Client: What is the target, and where does the nanobody sit on it?

Consultant: It is a bacterial ApeI dehydratase-like domain-containing protein. The site spans strands and adjoining loops, with a hydrophobic patch and several lysines and arginines.

Client: Here is the target: MTKNEQEAWYSLTNIKRTSSNEIFADAIAYENSPWFSGHFPGEPILPGVAQLGMVFNVIKRVCGKNWKISGVKRVKFKRIIKPGDKIKIITNKKDDENSLHTFQVMVDSHIACSGILAVEKITDKNIG

And the starting nanobody: QVQLQESGGGSVQAGGSLKLSCAASGRTFSRYYIGWFRQAPGQDREFVATIFRAGFTSYADSVKGRFTISRDNAKNTGYLQMNSLKPEDTAVYYCAAASPLIDDEPEDFDYWGQGTQVTVSS

Consultant: Numbering runs sequentially along each chain, without an antibody scheme. All structures and outcomes here are computed predictions, judged at the interface, rather than measurements.

Client: Each step builds on the current lead, initially the starting nanobody. What does F56H/E107P do?

Consultant: It ranks far worse. Binder F56 in CDR2 lies against target F24 and K88, while E107 in CDR3 only grazes target R74. The variant has no reliable pose, so lost hydrophobic packing and a proline-distorted loop are both possible causes.

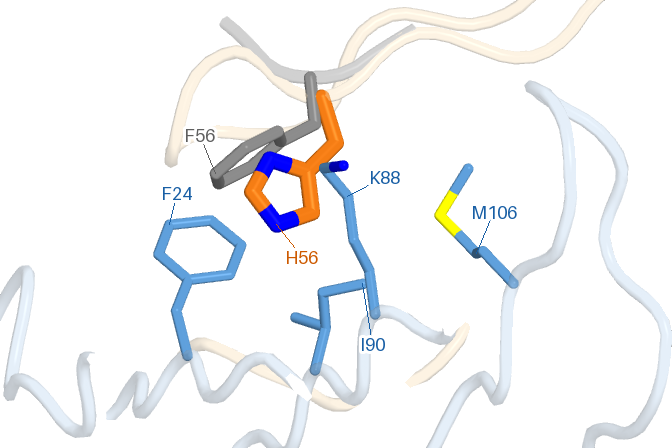
F56H overlaid on the earlier pose near target F24, K88 and I90, with the old side chain gray, the new one orange and target residues blue. These views use one predicted model apiece and draw its polar contacts as dashes; the text follows the consensus of the predictions, so the two can differ.

Client: What about Y33Q/S58N?

Consultant: That ranks worse. Binder Y33 in CDR1 hydrogen-bonds to target E22 and N92, which glutamine hardly reaches. In CDR2, N58 replaces serine's faint contacts with packing and a hydrogen bond at target I111. Neither edit can be singled out.

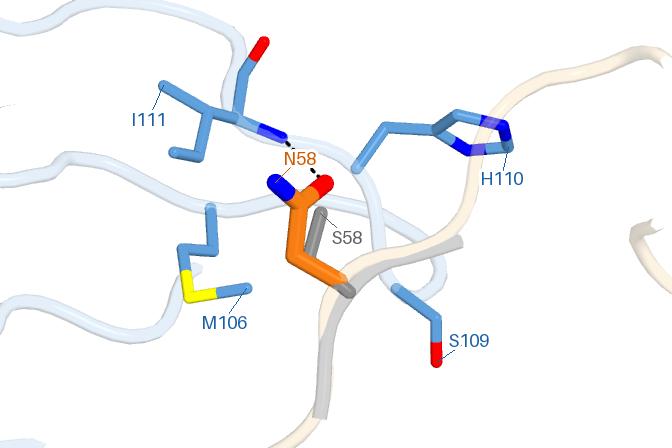
S58N beside target M106, S109, H110 and I111.

Client: And F52I/A54V, both in CDR2?

Consultant: The ranking is about the same, so the lead stays. Binder F52 rests on target I90, Q104 and M106; isoleucine uses F24 and I90, perhaps a comparable hydrophobic fit. Valine drops alanine's contact with target T18. Binder R53 also loses its bond to target N92, and binder P100 its packing on target T102.

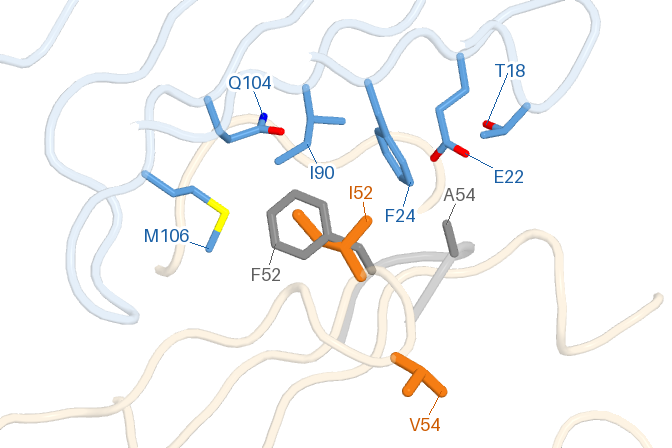
F52I/A54V among target T18, F24, I90, Q104 and M106.

Client: How does R53A/D104E fare?

Consultant: It ranks better and becomes the current lead. Alanine in CDR2 gives up arginine's packing on target E22 and hydrogen bond to N92. In CDR3, glutamate keeps aspartate's salt bridge to target K78 and packing on I111. These contacts do not explain the gain.

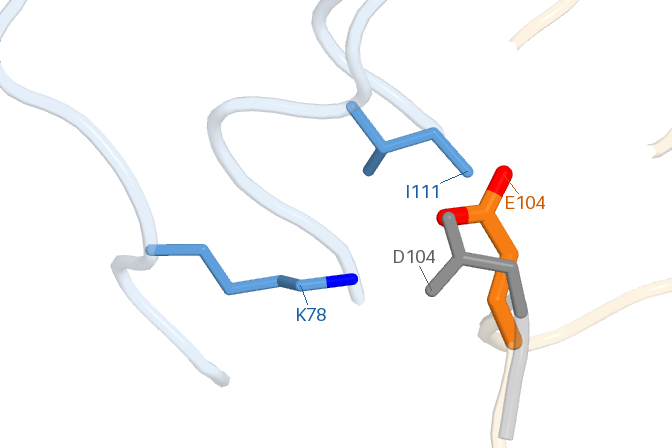
D104E with target K78 and I111.

Client: What does A54G do alone?

Consultant: It leaves the ranking about level and is not kept. Alanine skims target E22, whereas glycine bonds to it through the backbone. Binder F56 gains contact with target T18, but framework K64 loses a hydrogen bond to target H110, so the changes may cancel.

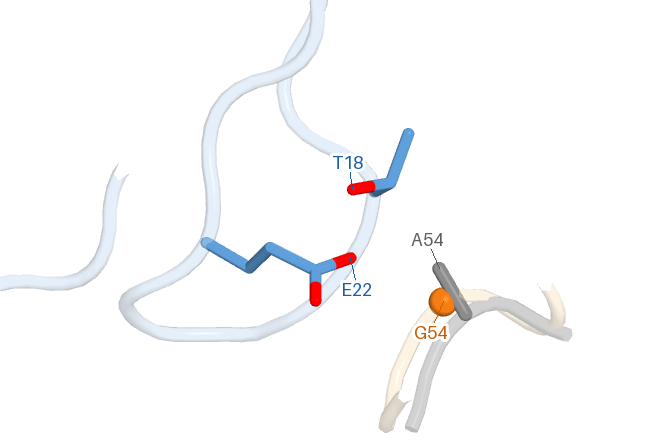
A54G near target T18 and E22.

Client: What happens with F52V/S58T?

Consultant: This pair ranks worse. Valine keeps target Q104 and M106 but loses I90. Threonine presses against target M106, S109 and H110, which serine only brushes. Meanwhile, binder Y59 loses its backbone hydrogen bonds to target S109 and H110, suggesting that the added packing comes at its neighbor's expense.

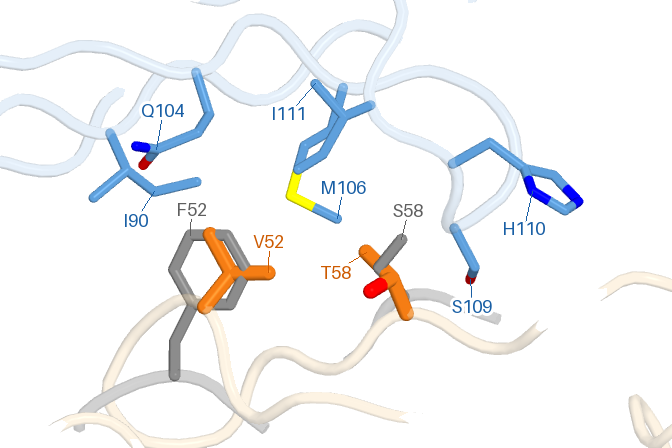
F52V/S58T with target I90, Q104, M106, S109 and H110.

Client: And A54G/F56V?

Consultant: It ranks better, and both edits enter the current lead. Glycine again bonds to target E22. Valine retains phenylalanine's contacts with target F24 and I90 and trades K88 for M106. Since A54G alone changes little, valine's fit on this hydrophobic patch probably helps, possibly together with glycine. The gain comes despite binder E105 losing its salt bridge to target K76.

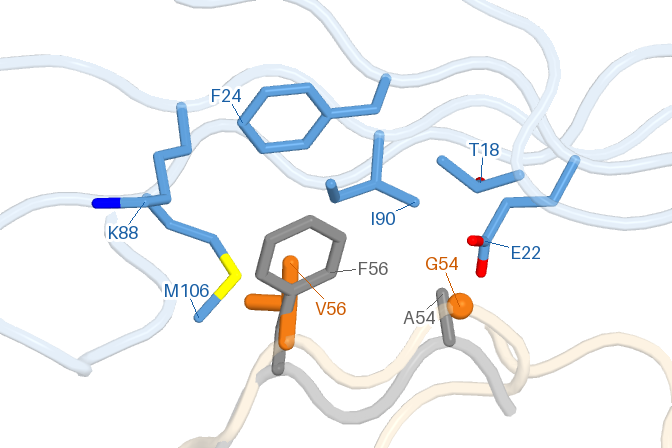
A54G/F56V among target E22, F24, K88, I90 and M106.

Client: What about V56F/I102G?

Consultant: That step ranks far worse, with no dependable pose. It undoes the valine edit and strips the CDR3 side chain that lies against target R74, G115 and I116. Glycine could also loosen the backbone that bonds to target Q104, though the two edits' effects cannot be separated.

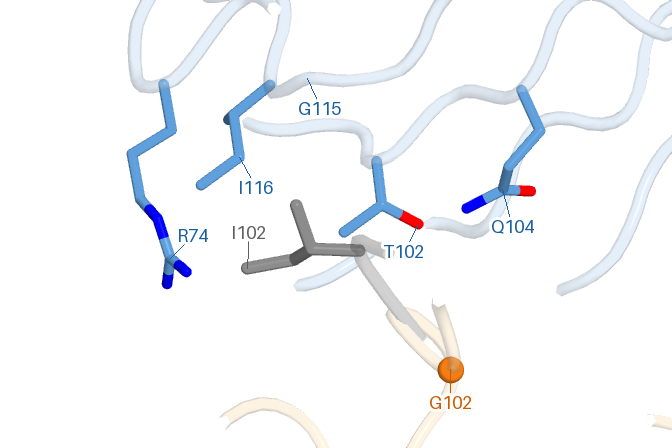
I102G overlaid on the earlier pose near target R74, Q104, G115 and I116.

Client: How about P100F/I102Y in CDR3?

Consultant: It ranks worse. Phenylalanine keeps proline's contacts with target K94 and T102, exchanging N92 for K93. Tyrosine adds a hydrogen bond to target K94 but lacks isoleucine's contact with G115. Binder D103 also loses its hold on target S114, so the larger rings may shift the loop.

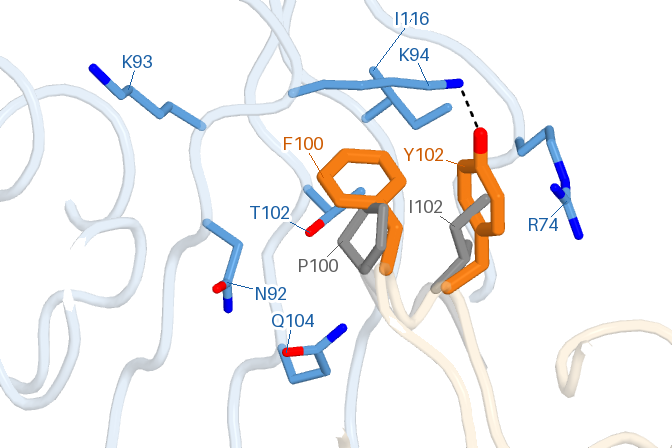
P100F/I102Y beside target R74, N92, K93, K94, T102 and I116.

Client: And F52H/P100Y?

Consultant: This also ranks worse. Histidine stays on target I90 and hydrogen-bonds to Q104, but loses M106. Tyrosine meets the same target residues as proline. A polar ring may suit the hydrophobic patch less well, or CDR3 may miss proline's rigidity.

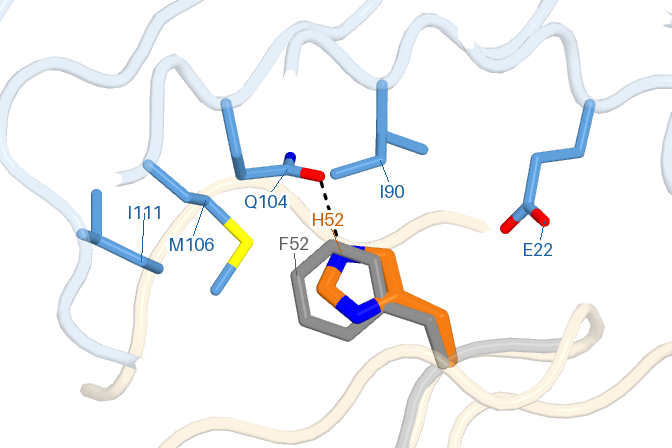
F52H with target I90, Q104 and M106.

Client: What comes of S30Y/D108T?

Consultant: The variant ranks far worse. Binder position 30 in CDR1 makes no lasting contact either way. Replacing binder D108 in CDR3 removes its salt bridge to target R74, and binder D103 loses its bridge to target K78. Poorer charge pairing is a plausible cause, although S30Y cannot be excluded.

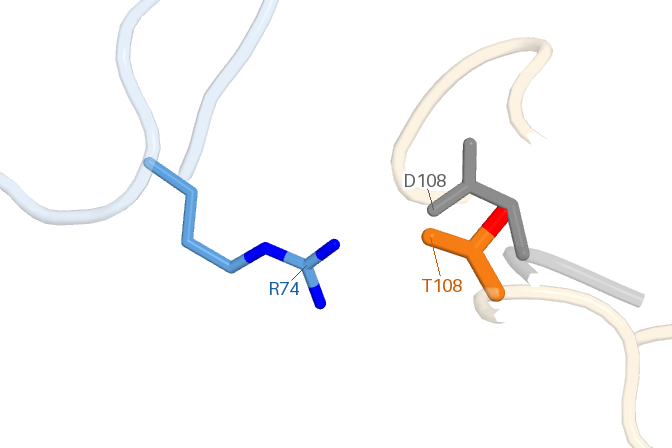
Binder D108T beside target R74.

Client: What about F52E/D103T?

Consultant: It ranks far worse and cannot be placed reliably. Glutamate puts a charge where phenylalanine covers target I90 and M106, while threonine removes the charge that pairs with target K76 and K78. Either mismatch could contribute.

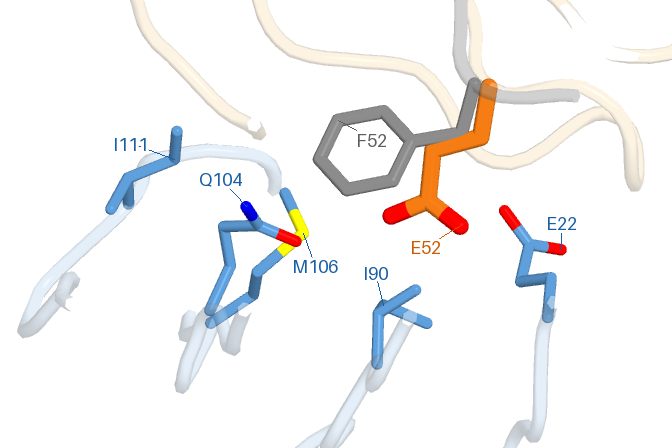
F52E overlaid on the earlier pose near target I90, Q104 and M106.

Client: And D103N by itself?

Consultant: The ranking hardly moves, and the lead keeps aspartate. Asparagine loses the salt bridges to target K76 and K78, but still bonds to S114, packs against K76 and adds a bond to the R74 backbone. Binder E105 regains its bridge to target K76, which may compensate.

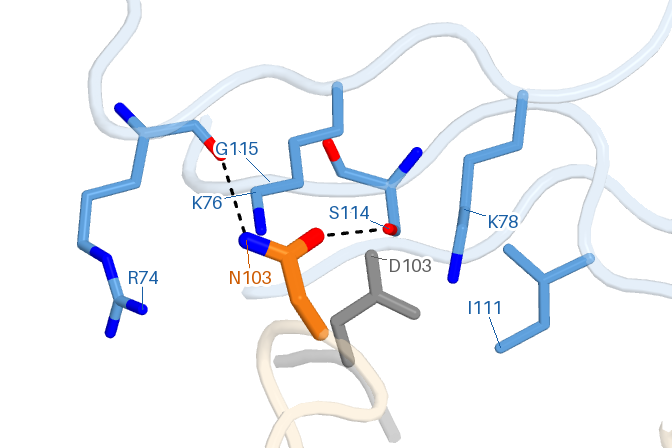
D103N among target R74, K76, K78 and S114.

Client: How does Y33D/D103Y do?

Consultant: It ranks far worse, and no trustworthy pose emerges. Aspartate could repel target E22, to which binder Y33 hydrogen-bonds. Tyrosine at binder position 103 may be too bulky for the space by target K76, K78 and S114.

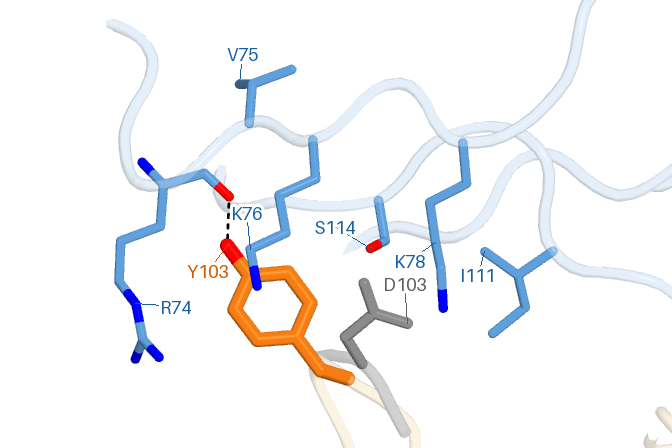
D103Y near target R74, K76, K78 and S114.

Client: What does F52L/P100A do?

Consultant: That pair ranks far worse too. Leucine holds target I90 and M106 but loses Q104. Alanine merely grazes target K94, where proline rests against N92, K94 and T102. Binder G54 also loses its bond to target E22. Thinner packing in both loops may be responsible.

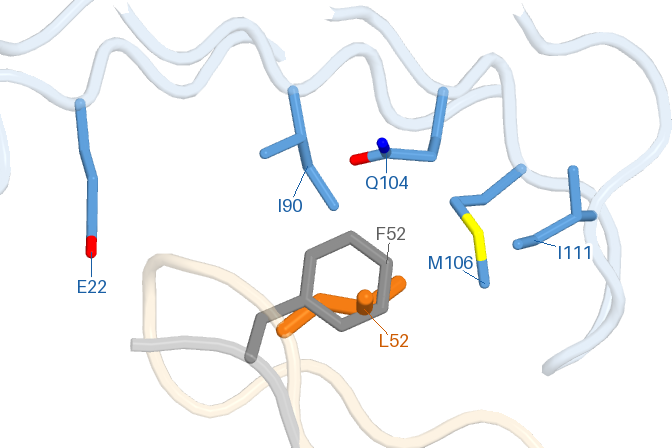
F52L beside target E22, I90, Q104 and M106.

Client: And Y33A?

Consultant: It ranks better and joins the current lead. Tyrosine's hydrogen bonds to target E22 and N92 disappear, and alanine makes no stable contact, while binder V56 gains packing on target K88. Those bonds are evidently dispensable here. Removing the ring may let CDR2 settle, though the contacts explain this only partly.

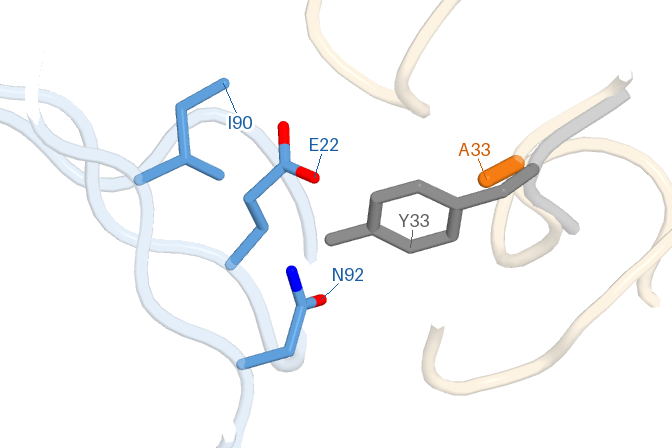
Y33A near target E22, I90 and N92.

Client: What about A53G/I102P?

Consultant: The result ranks far worse. Binder position 53 has only glancing contacts before and after. Proline retains the backbone bond to target Q104 but loses isoleucine's packing on G115 and I116, and binder L101 loses its backbone bond to target T102. That points toward proline disturbing CDR3, without isolating it.

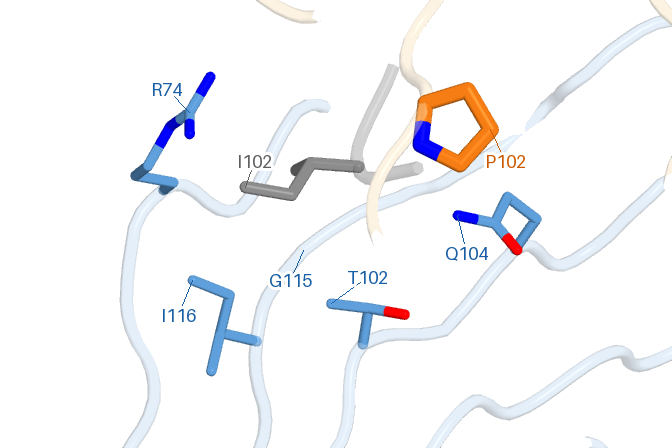
I102P with target T102, Q104, G115 and I116.

Client: How does A53D fare?

Consultant: It ranks worse. Alanine just brushes target S19 and E22. Aspartate gains packing and a backbone hydrogen bond there, but brings its negative charge close to target E22, and repulsion probably outweighs those gains. Binder V56 also loses contact with target K88.

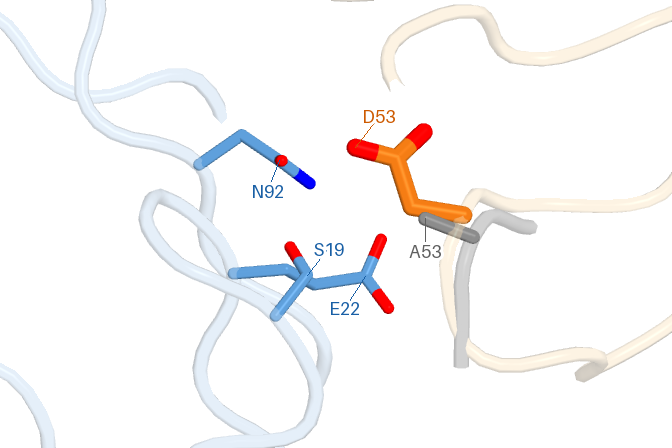
A53D beside target S19, E22 and N92.

Client: Which design comes out best overall?

Consultant: The one carrying Y33A/R53A/A54G/F56V/D104E. It ranks far better than the start and has a confidently predicted interface. Its sequence is: QVQLQESGGGSVQAGGSLKLSCAASGRTFSRYAIGWFRQAPGQDREFVATIFAGGVTSYADSVKGRFTISRDNAKNTGYLQMNSLKPEDTAVYYCAAASPLIDEEPEDFDYWGQGTQVTVSS

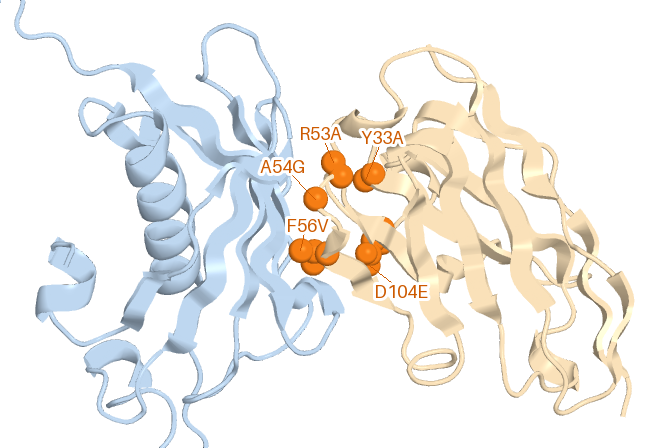
The whole final complex, with the target pale blue, the binder pale orange and side chains that differ from the start as orange spheres.

Client: So what does this target want from a binder?

Consultant: The predictions favor hydrophobic CDR2 side chains over target F24, I90 and M106: compact valine at binder position 56 and phenylalanine at 52, where isoleucine appears tolerable. They favor small residues at binder positions 33, 53 and 54, even at the cost of side-chain hydrogen bonds.

In CDR3, they favor keeping P100 and I102 for packing, with the backbone of binder L101 and I102 bonded to the target strand bearing T102 and Q104. Acidic residues suit the basic patch: binder D108 pairs with target R74, and binder D103 with target K76 and K78, although asparagine serves about as well at 103. Binder Y59 adds backbone bonds to target S109 and H110. Framework D61 and K64 form salt bridges with target R79 and D108, respectively, though no edit tests those anchors.

The predictions disfavor an acid beside target E22. They also lean against polar residues at binder position 52, removing the charge of binder D108, and reshaping positions 100 and 102, though those lessons rest on paired edits.